# Redesigning a minibinder for DsrE

The target is the archaeal sulfur reduction protein DsrE: METTILIYATHGTYGRDDDSYGTMLMANAALAKGVPTTLLLVDDGVAMAVAGQDTSRLGLPNNLDEITDFLDLGGRLCILRGSLEERGIRKDELVEGAEVVDTGDVVDLIEGHRITLTF

The starting minibinder is: MRERKFRVSVTDIENDELSFTDEDAKMYIVKDDDGNIIEITIEAKDENGNPVSFILRKDDPVVKIIKRR

Predicted structure:
């Protein structure tokens, strides 16, 4: 099987421990190296894809910039519908290019990638 | 190397014996002079306490998982 990476991201963004930013650095580095990469956001991770975030007042890197780069590099961004519904987030509140997927699609994604990194 | 610890699970579906999970993994990032990432390494330990690494390097076409005994 060709080397492909699924990044399964479950944690929210910003704050003392900004794991989401490190996750995006990994995703973009993989794409830059030519490794097909899918970013799947689940649970609190779906917050990474909410459009309109502005971190300039926080002095923190903006994950939306990293997500924009990811999509421009040909990355695939998938968001679990159930996690959006649990948080009251509508699809039209997500960045352009985000795919909303269901549980069966998650299984297919996991089985369809050689390497899965779960954060 | 930064001393940020995090939880990660790495699964290689074709080489499952190399798969690992660690609650205290460390991420190591190398950038070039322009700020481009040229290497990311996850350093961790497997279930048996053996050192393992997941390595992504710009100059290497292969993603590597290395277990050391």
């Amino acid at each position: 099987m060709e080397t492909t990476i699924l990044i399964y991201a479950t944690h929210g963004t910003y704050g003392r421990d900004d794991d989401s930013y490190g996750t995006m650095l990994m995703a973009n580095a993989a794409l830059a190296k030519g490794v097909p990469t899918t970013l799947l956001l689940v649970d609190d991770g779906v917050a990474m894809a909410v459009a309109g975030q502005d971190t300039s007042r926080l002095g923190l890197p903006n994950n939306l910039d990293e997500i924009t780069d990811f999509l421009d590099l040909g990355g695939r961004l998938c968001i679990l519908r159930g996690s959006l519904e649990e948080r009251g987030i509508r699809k039209d509140e997500l960045v352009e290019g985000a795919e909303v997927v269901d549980t069966g699609d998650v299984v297919d994604l996991i089985e369809g990638h050689r390497i899965t990194l779960t954060f | 190397m930064r001393e940020r610890k995090f939880r990660v699970s790495v699964t290689d579906i074709e080489n499952d014996e190399l798969s690992f999970t660690d609650e205290d993994a460390k991420m190591y990032i190398v950038k070039d002079d322009d700020g481009n990432i040229i290497e990311i390494t996850i350093e961790a330990k497997d279930e048996n306490g053996n050192p393992v690494s997941f390595i992504l390097r710009k100059d290497d076409p292969v993603v590597k998982i290395i277990k050391r005994r």

Every structure and change in binding described here comes from a computer's assessment of predicted interfaces, and none is measured.

## Ser9→Asn

What does an amide do in the binder's first strand? Ser9 forms a backbone hydrogen bond with the target's Thr118. With Asn, predicted binding is essentially unchanged, and the parent sequence stays. The bond survives, probably because it needs no particular side chain.

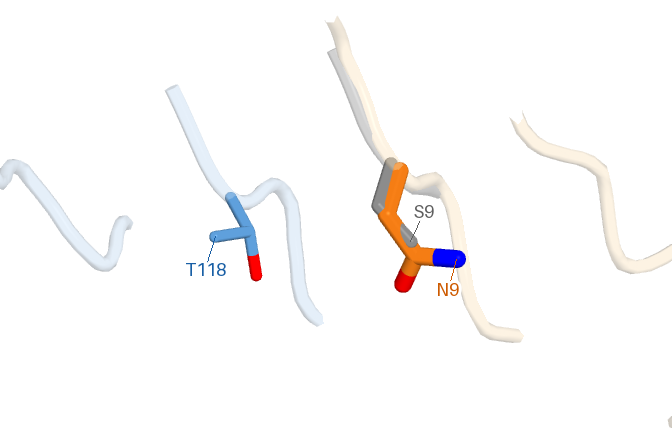
Ser9→Asn beside Thr118, with the old side chain gray, the new one orange and target residues blue. Throughout, dashed lines are the polar contacts of just the one model drawn; a bond that most other predictions lack is treated as absent in the text.

## Ile37→Val

What if a binder loop loses a methyl group? Ile37 only grazes the target's Leu25 and Ala29. Val is predicted to be tolerated, with no advantage over the parent sequence. It still brushes Ala29, and there was apparently little contact to lose.

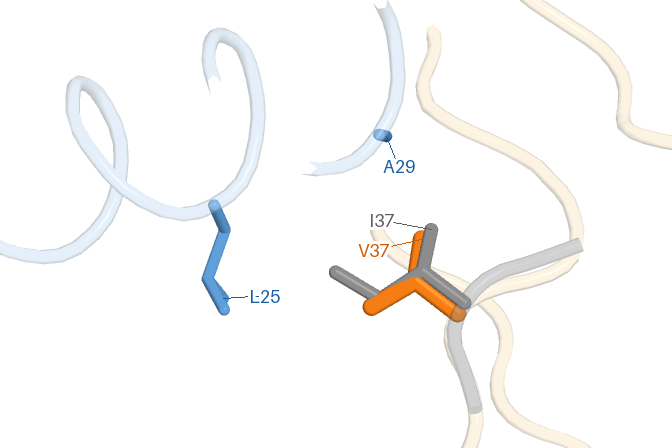
Ile37→Val with the target's Leu25 and Ala29.

## Asp12→Leu

How does a hydrocarbon compare with an acid? Asp12, in the binder's first strand, lies against the target's Arg114 and Ile115 and forms a salt bridge with the arginine. Leu is predicted to diminish binding and is dropped. The mutant has no reliable docking position, so the lost charge pairing is only a possible cause.

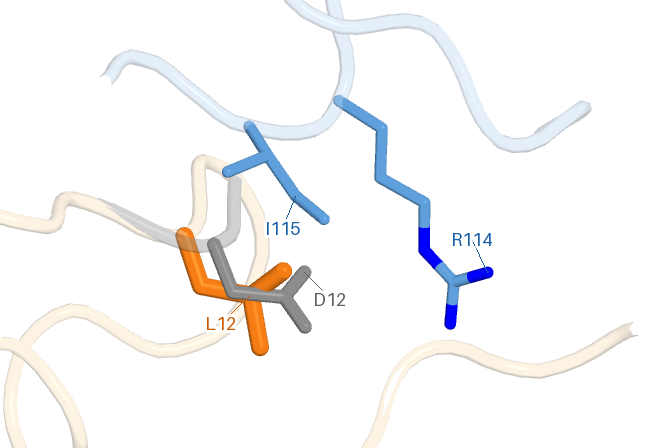
Asp12→Leu with the target's Arg114 and Ile115.

## Phe6→Tyr and Ile29→Val

What happens when one side chain grows and another shrinks? The binder's Phe6, in the first strand, rests on the target's Phe119, while Ile29, in the third, meets the target's Leu25. The modelled interaction gets stronger, and this mutant becomes the parent sequence.

Tyr6 now sits against the target's helical Gly22, and Val29 hardly reaches Leu25. Glycine leaves room for a ring, and a hydroxyl may suit the polar surface nearby, but neither substitution can be credited alone.

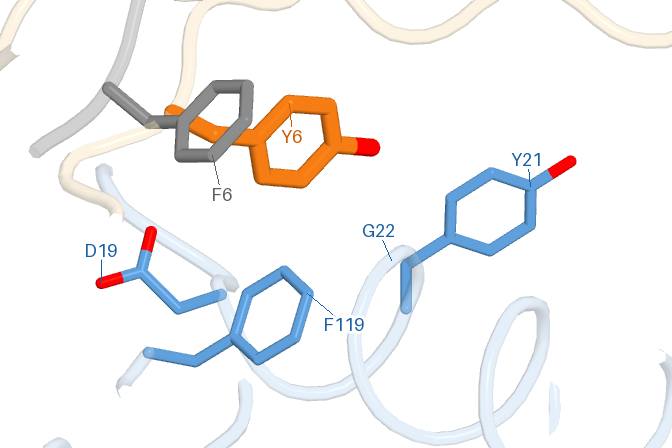
Phe6→Tyr with the target's Asp19, Tyr21, Gly22 and Phe119.

## Val29→Leu

Does reach matter at binder position 29? Val29 makes only glancing contact with the target's Leu25. Leu leaves predicted binding about the same, so Val stays. The longer side chain does settle against Leu25, which suggests that tightening this contact adds little.

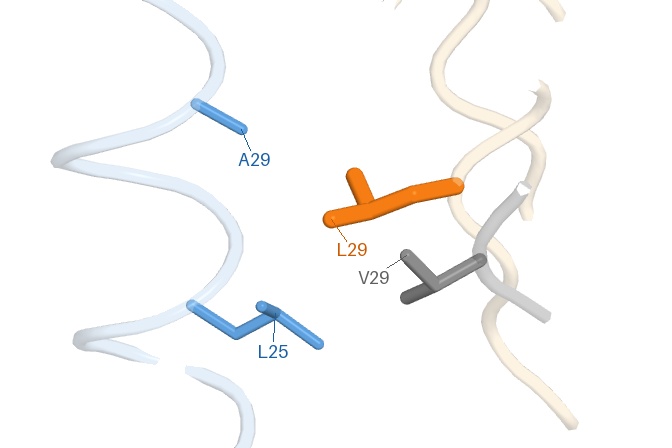
Val29→Leu with the target's Leu25 and Ala29.

## Asp12→His

How does a polar ring fare at binder position 12? Asp12 touches the target's Ile115 and pairs with Arg114. The His mutant is expected to be a weaker binder and is set aside. His touches both residues without a salt bridge, and the binder's Glu14 loses its hydrogen bond to the target's Met1 backbone. Both losses may contribute.

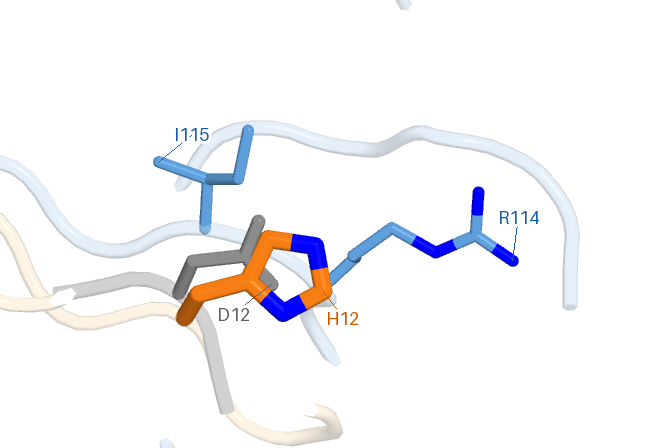
Asp12→His with the target's Arg114 and Ile115.

## Asp12→Glu

And what about a longer acid? The binder's Asp12 combines its salt bridge to the target's Arg114 with contact to Ile115. Glu reduces predicted binding, so Asp remains.

The salt bridge persists, but the Ile115 contact goes, and the binder's Glu14 slips away from the target's Met1 and Arg114. Charge alone seems insufficient: Asp's short reach may also keep the following loop in place.

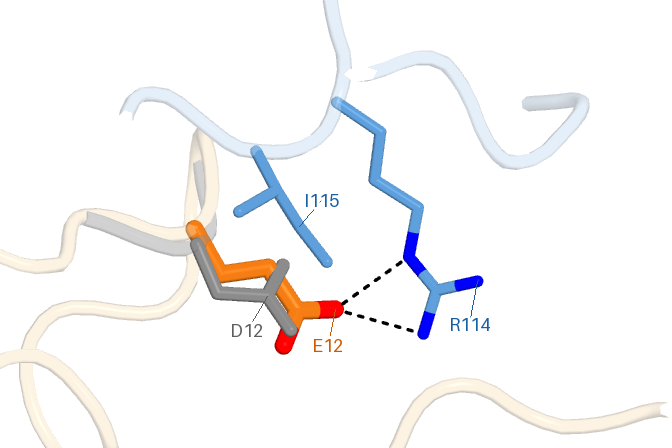
Asp12→Glu with the target's Arg114 and Ile115.

## Asn15→Tyr

What does an aromatic ring do in that loop? The binder's Asn15 just skims the target's Arg114. Tyr is predicted to be severely damaging and is rejected. No dependable bound arrangement emerges, and the faint original contact does not explain the loss. Asn may support a turn that Tyr adopts less readily.

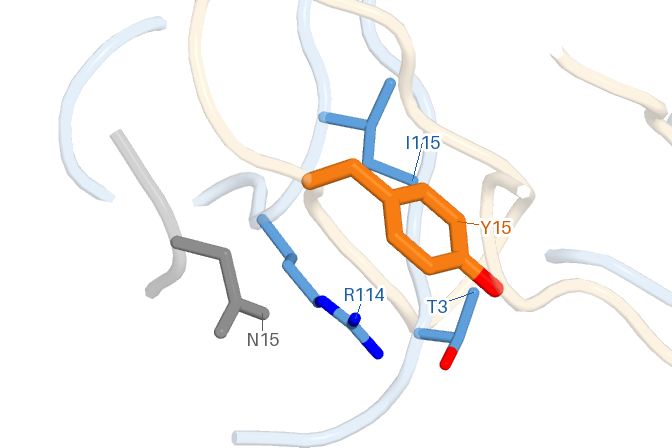
Asn15→Tyr, overlaid on the parent's pose, with the target's Thr3, Arg114 and Ile115.

## Arg4→Lys

Does the type of positive side chain matter near the binder's N-terminus? Arg4, in a loop, leans on the target's Tyr21. Lys is predicted to be tolerated but no better, and Arg is kept. Lys instead forms a salt bridge with the target's Asp19, perhaps trading one useful contact for another.

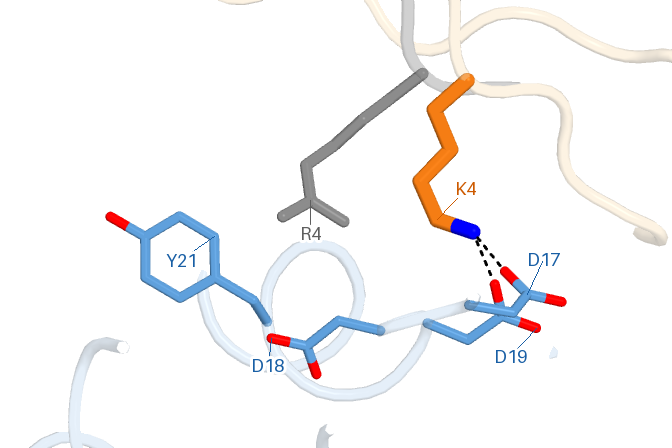
Arg4→Lys with the target's Asp17, Asp18, Asp19 and Tyr21.

## Ile13→Asp and Glu14→Trp

What if neighboring loop residues both change character? The binder's Ile13 and Glu14 lie against the target's Met1 and Arg114. Ile13 also shares a backbone hydrogen bond with Arg114, while Glu14 forms a salt bridge with it and hydrogen bonds to Met1's backbone.

Predicted binding falls sharply, and the pair is discarded. The mutant cannot be placed with confidence. Losing nonpolar packing, losing the salt bridge or both could be responsible.

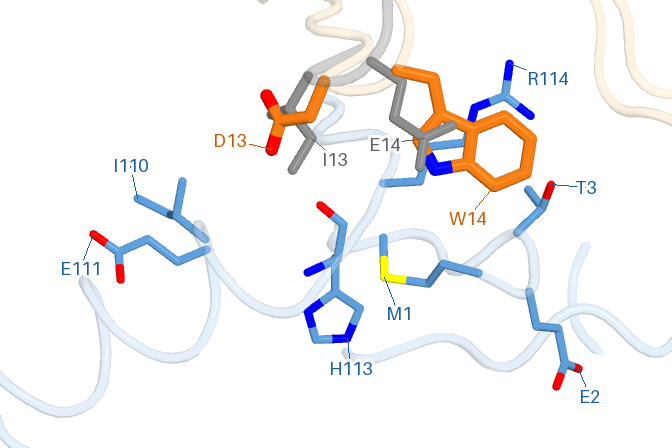
Ile13→Asp and Glu14→Trp with target residues including Met1, Glu111 and Arg114.

## Ile42→Tyr

How does a larger residue fare in the binder's fourth strand? Ile42 presses against Met26 on a target helix. The Tyr mutant is expected to be a much weaker binder, so Ile stays. The predicted placement is uncertain, but a rigid, hydroxyl-bearing ring may crowd this nonpolar spot.

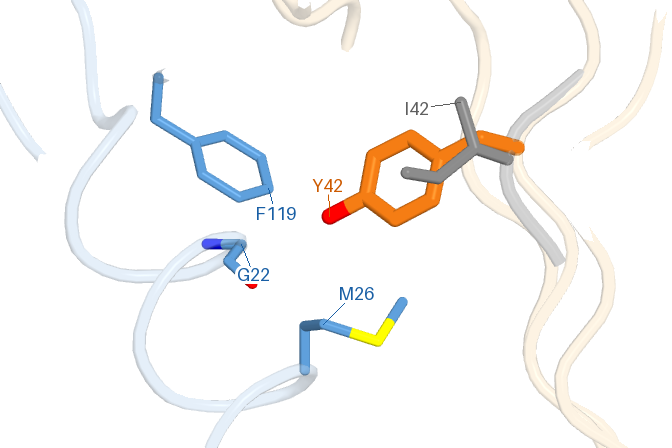
Ile42→Tyr with the target's Gly22, Met26 and Phe119.

## Met27→Ile

What does branching do in the binder's third strand? Met27 contacts the target's Gly22 and Phe119. Ile is predicted to boost binding and enters the parent sequence.

It keeps Phe119 and meets the target's Met26 in place of Gly22. Elsewhere, the binder's Arg7 gains hydrogen bonds to the target's His11 and Asp19 and a salt bridge with Asp17. Ile favors strands and may fill this hydrophobic patch more snugly than flexible Met.

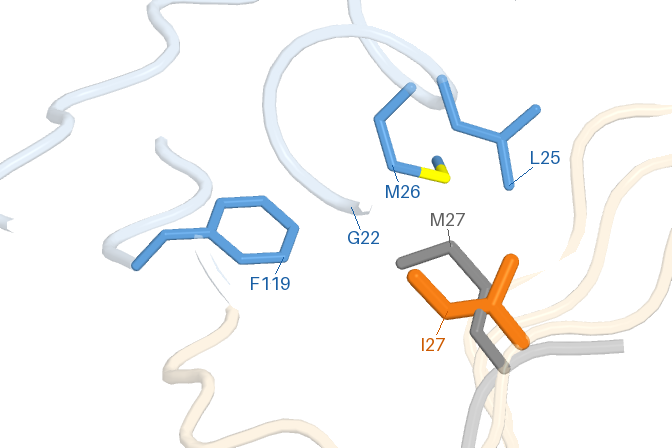
Met27→Ile with the target's Gly22, Leu25, Met26 and Phe119.

## Ile27→Ala

How much does size matter here? The binder's Ile27 spans the target's Met26 and Phe119. With Ala the modelled interaction gets weaker, and Ile is retained. Ala reaches only Met26, and the binder's Arg7 loses contact with the target's Asp19. The position seems to need enough bulk to reach Phe119.

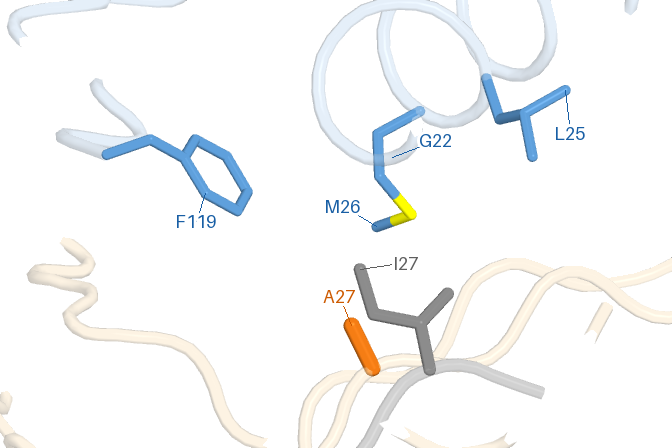
Ile27→Ala with the target's Gly22, Leu25, Met26 and Phe119.

## Ser9→Thr

What about an extra methyl at binder position 9? Ser9 pairs with the target's Thr118 through the backbone. Predicted binding holds steady with Thr, and Ser stays. As with Asn, the hydrogen bond remains, suggesting that several small polar residues serve equally.

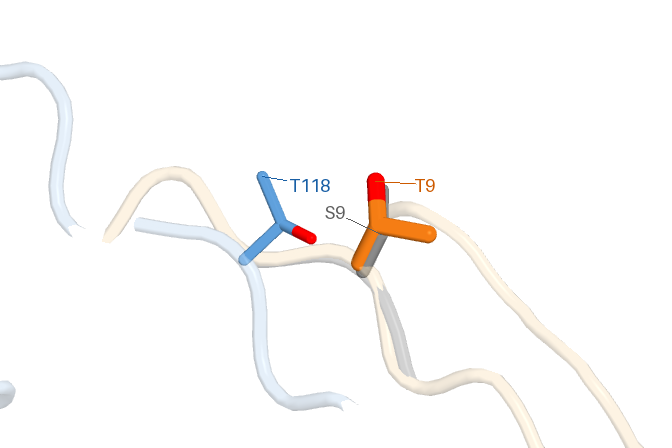
Ser9→Thr with the target's Thr118.

## Thr11→Lys and Val29→Phe

What comes of enlarging two strand residues? The binder's Thr11 shares a backbone hydrogen bond with the target's Thr116, and Val29, in the current parent sequence, rests on the target's Leu25. Together the substitutions are predicted to diminish binding greatly, and neither is kept.

Both contacts persist, yet the binder's Arg2 and Arg7 lose salt bridges to the target's Asp18 and Asp17. The binder may shift to accommodate the bulk, though either substitution could be the cause.

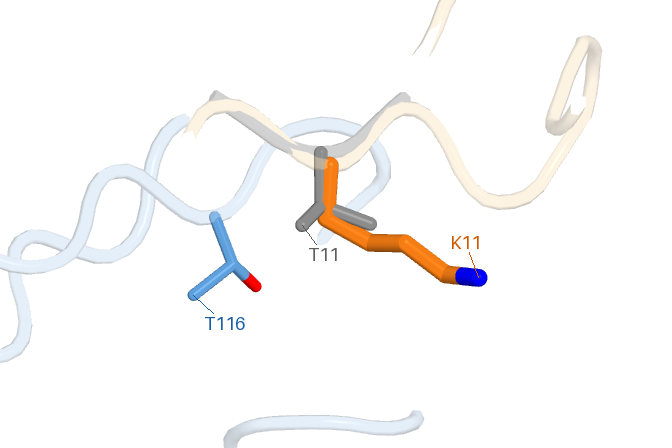
Thr11→Lys with the target's Thr116.

## Leu56→Ile

Does the branch point matter in the binder's fifth strand? Leu56 touches the target's Ile5, Ala30 and Lys33. Predicted binding is roughly unchanged with Ile, which is not adopted. Ile keeps Ala30 and Lys33 but loses Ile5, and the binder's Arg57 loses its hydrogen bond to Lys33. Similar hydrophobic bulk may be enough here.

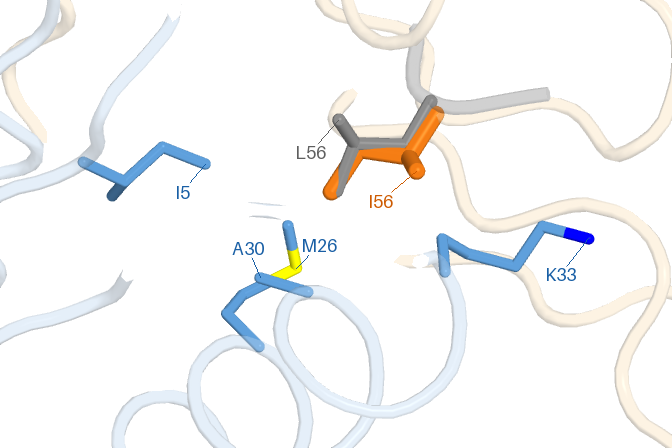
Leu56→Ile with the target's Ile5, Met26, Ala30 and Lys33.

## Arg57→Gly

What happens when a binder loop loses a whole side chain? Arg57 hydrogen bonds to the target's Lys33 through its backbone. Gly is predicted to be highly advantageous and joins the parent sequence.

The bond remains, the binder's Leu56 gains contact with the target's Met26 and Ala29, and the binder's Val62 now meets Lys33. Glycine's flexibility may let the loop settle against the helix, and removing a positive charge near lysine may also help.

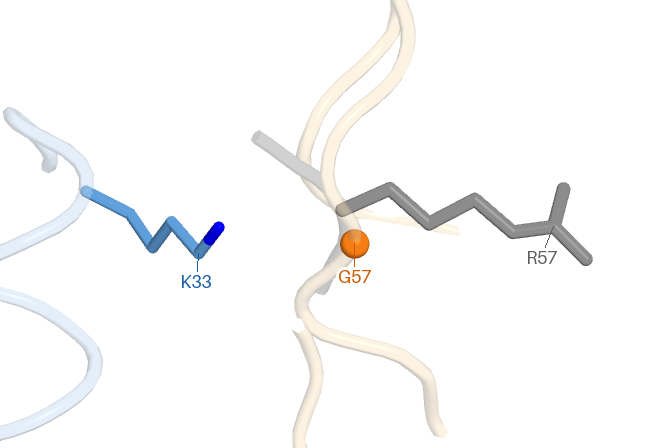
Arg57→Gly with the target's Lys33.

## Val10→Trp

How does a large ring behave where the two proteins' strands pair? The binder's Val10 sits against the target's Leu117. Trp greatly reduces predicted binding and is rejected. It still touches Leu117, while the binder's Leu56 exchanges the target's Ala29 for Lys33. The ring may be too large to fit without disturbing nearby packing.

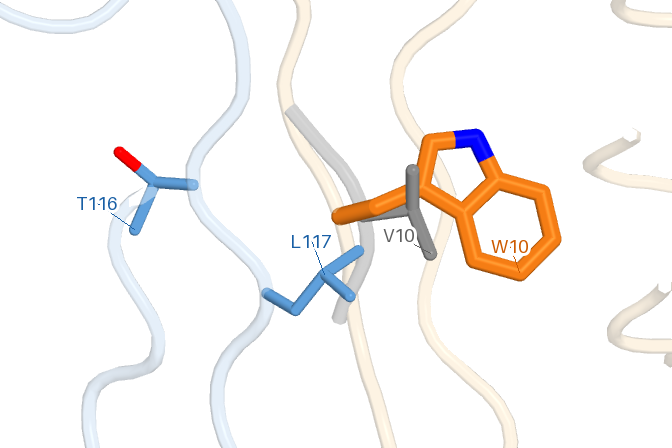
Val10→Trp with the target's Thr116 and Leu117.

## Glu3→Asp and Arg7→Leu

What follows from shortening an acid and removing a positive charge? The binder's Glu3, in a loop, has no lasting target contact. Arg7, in the first strand, hydrogen bonds to the target's His11 and the binder's backbone there bonds to the target's Asp19. Arg7 also forms a salt bridge with Asp19, despite the target's like-charged Arg16 nearby.

This mutant is expected to be a far weaker binder, and the parent sequence stands. No trustworthy complex is predicted. Losing Arg7's polar contacts is the likelier cause, but the substitutions are not tested separately.

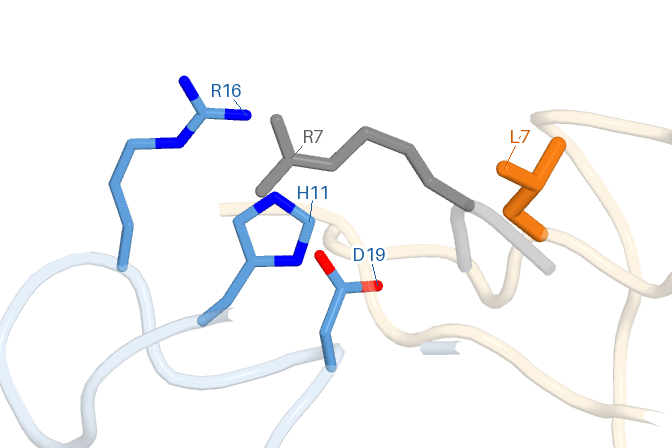
Arg7→Leu, overlaid on the parent's pose, with the target's His11, Arg16 and Asp19.

## The resulting design

The best design carries Phe6→Tyr, Met27→Ile, Ile29→Val and Arg57→Gly, and is predicted to bind far better than the starting minibinder: MRERKYRVSVTDIENDELSFTDEDAKIYVVKDDDGNIIEITIEAKDENGNPVSFILGKDDPVVKIIKRR

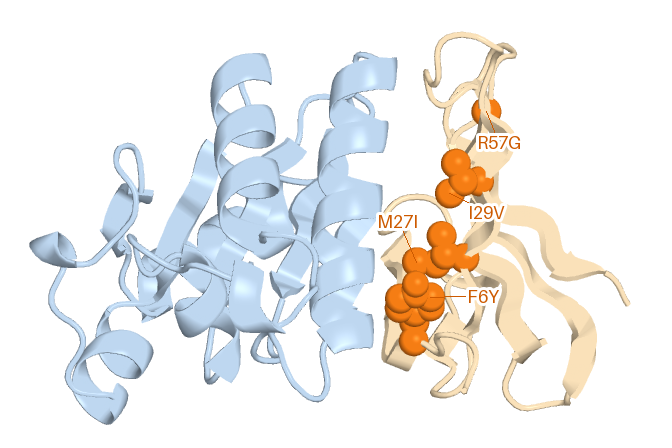
The final complex, with the target pale blue, the binder pale orange and the changed side chains as orange spheres.

## What DsrE wants from a binder

The predictions favor a binder strand that pairs, through positions 9, 11 and 13, with the target's backbone from Arg114 to Thr118. Position 9 accepts Ser, Asn or Thr, while position 10 prefers compact Val to Trp. Near the target's Arg114, they favor keeping Asp12, which outperforms even Glu, along with Ile13, Glu14 and Asn15. At the other end, the binder's Arg2, Arg4 and Arg7 complement the target's aspartates 17 to 19, and Tyr6 covers the target's Gly22.

Against the target's helix around Met26, the predictions favor hydrophobic binder residues: Ile27, Val or Leu at 29, Ile42, and Leu or Ile at 56, with Ile40 and Phe54 completing the modelled patch. Gly57 suits the loop beside the target's Lys33. They disfavor bulky rings at binder positions 10, 15 and 42, shrinking position 27 to Ala, and replacing Asp12.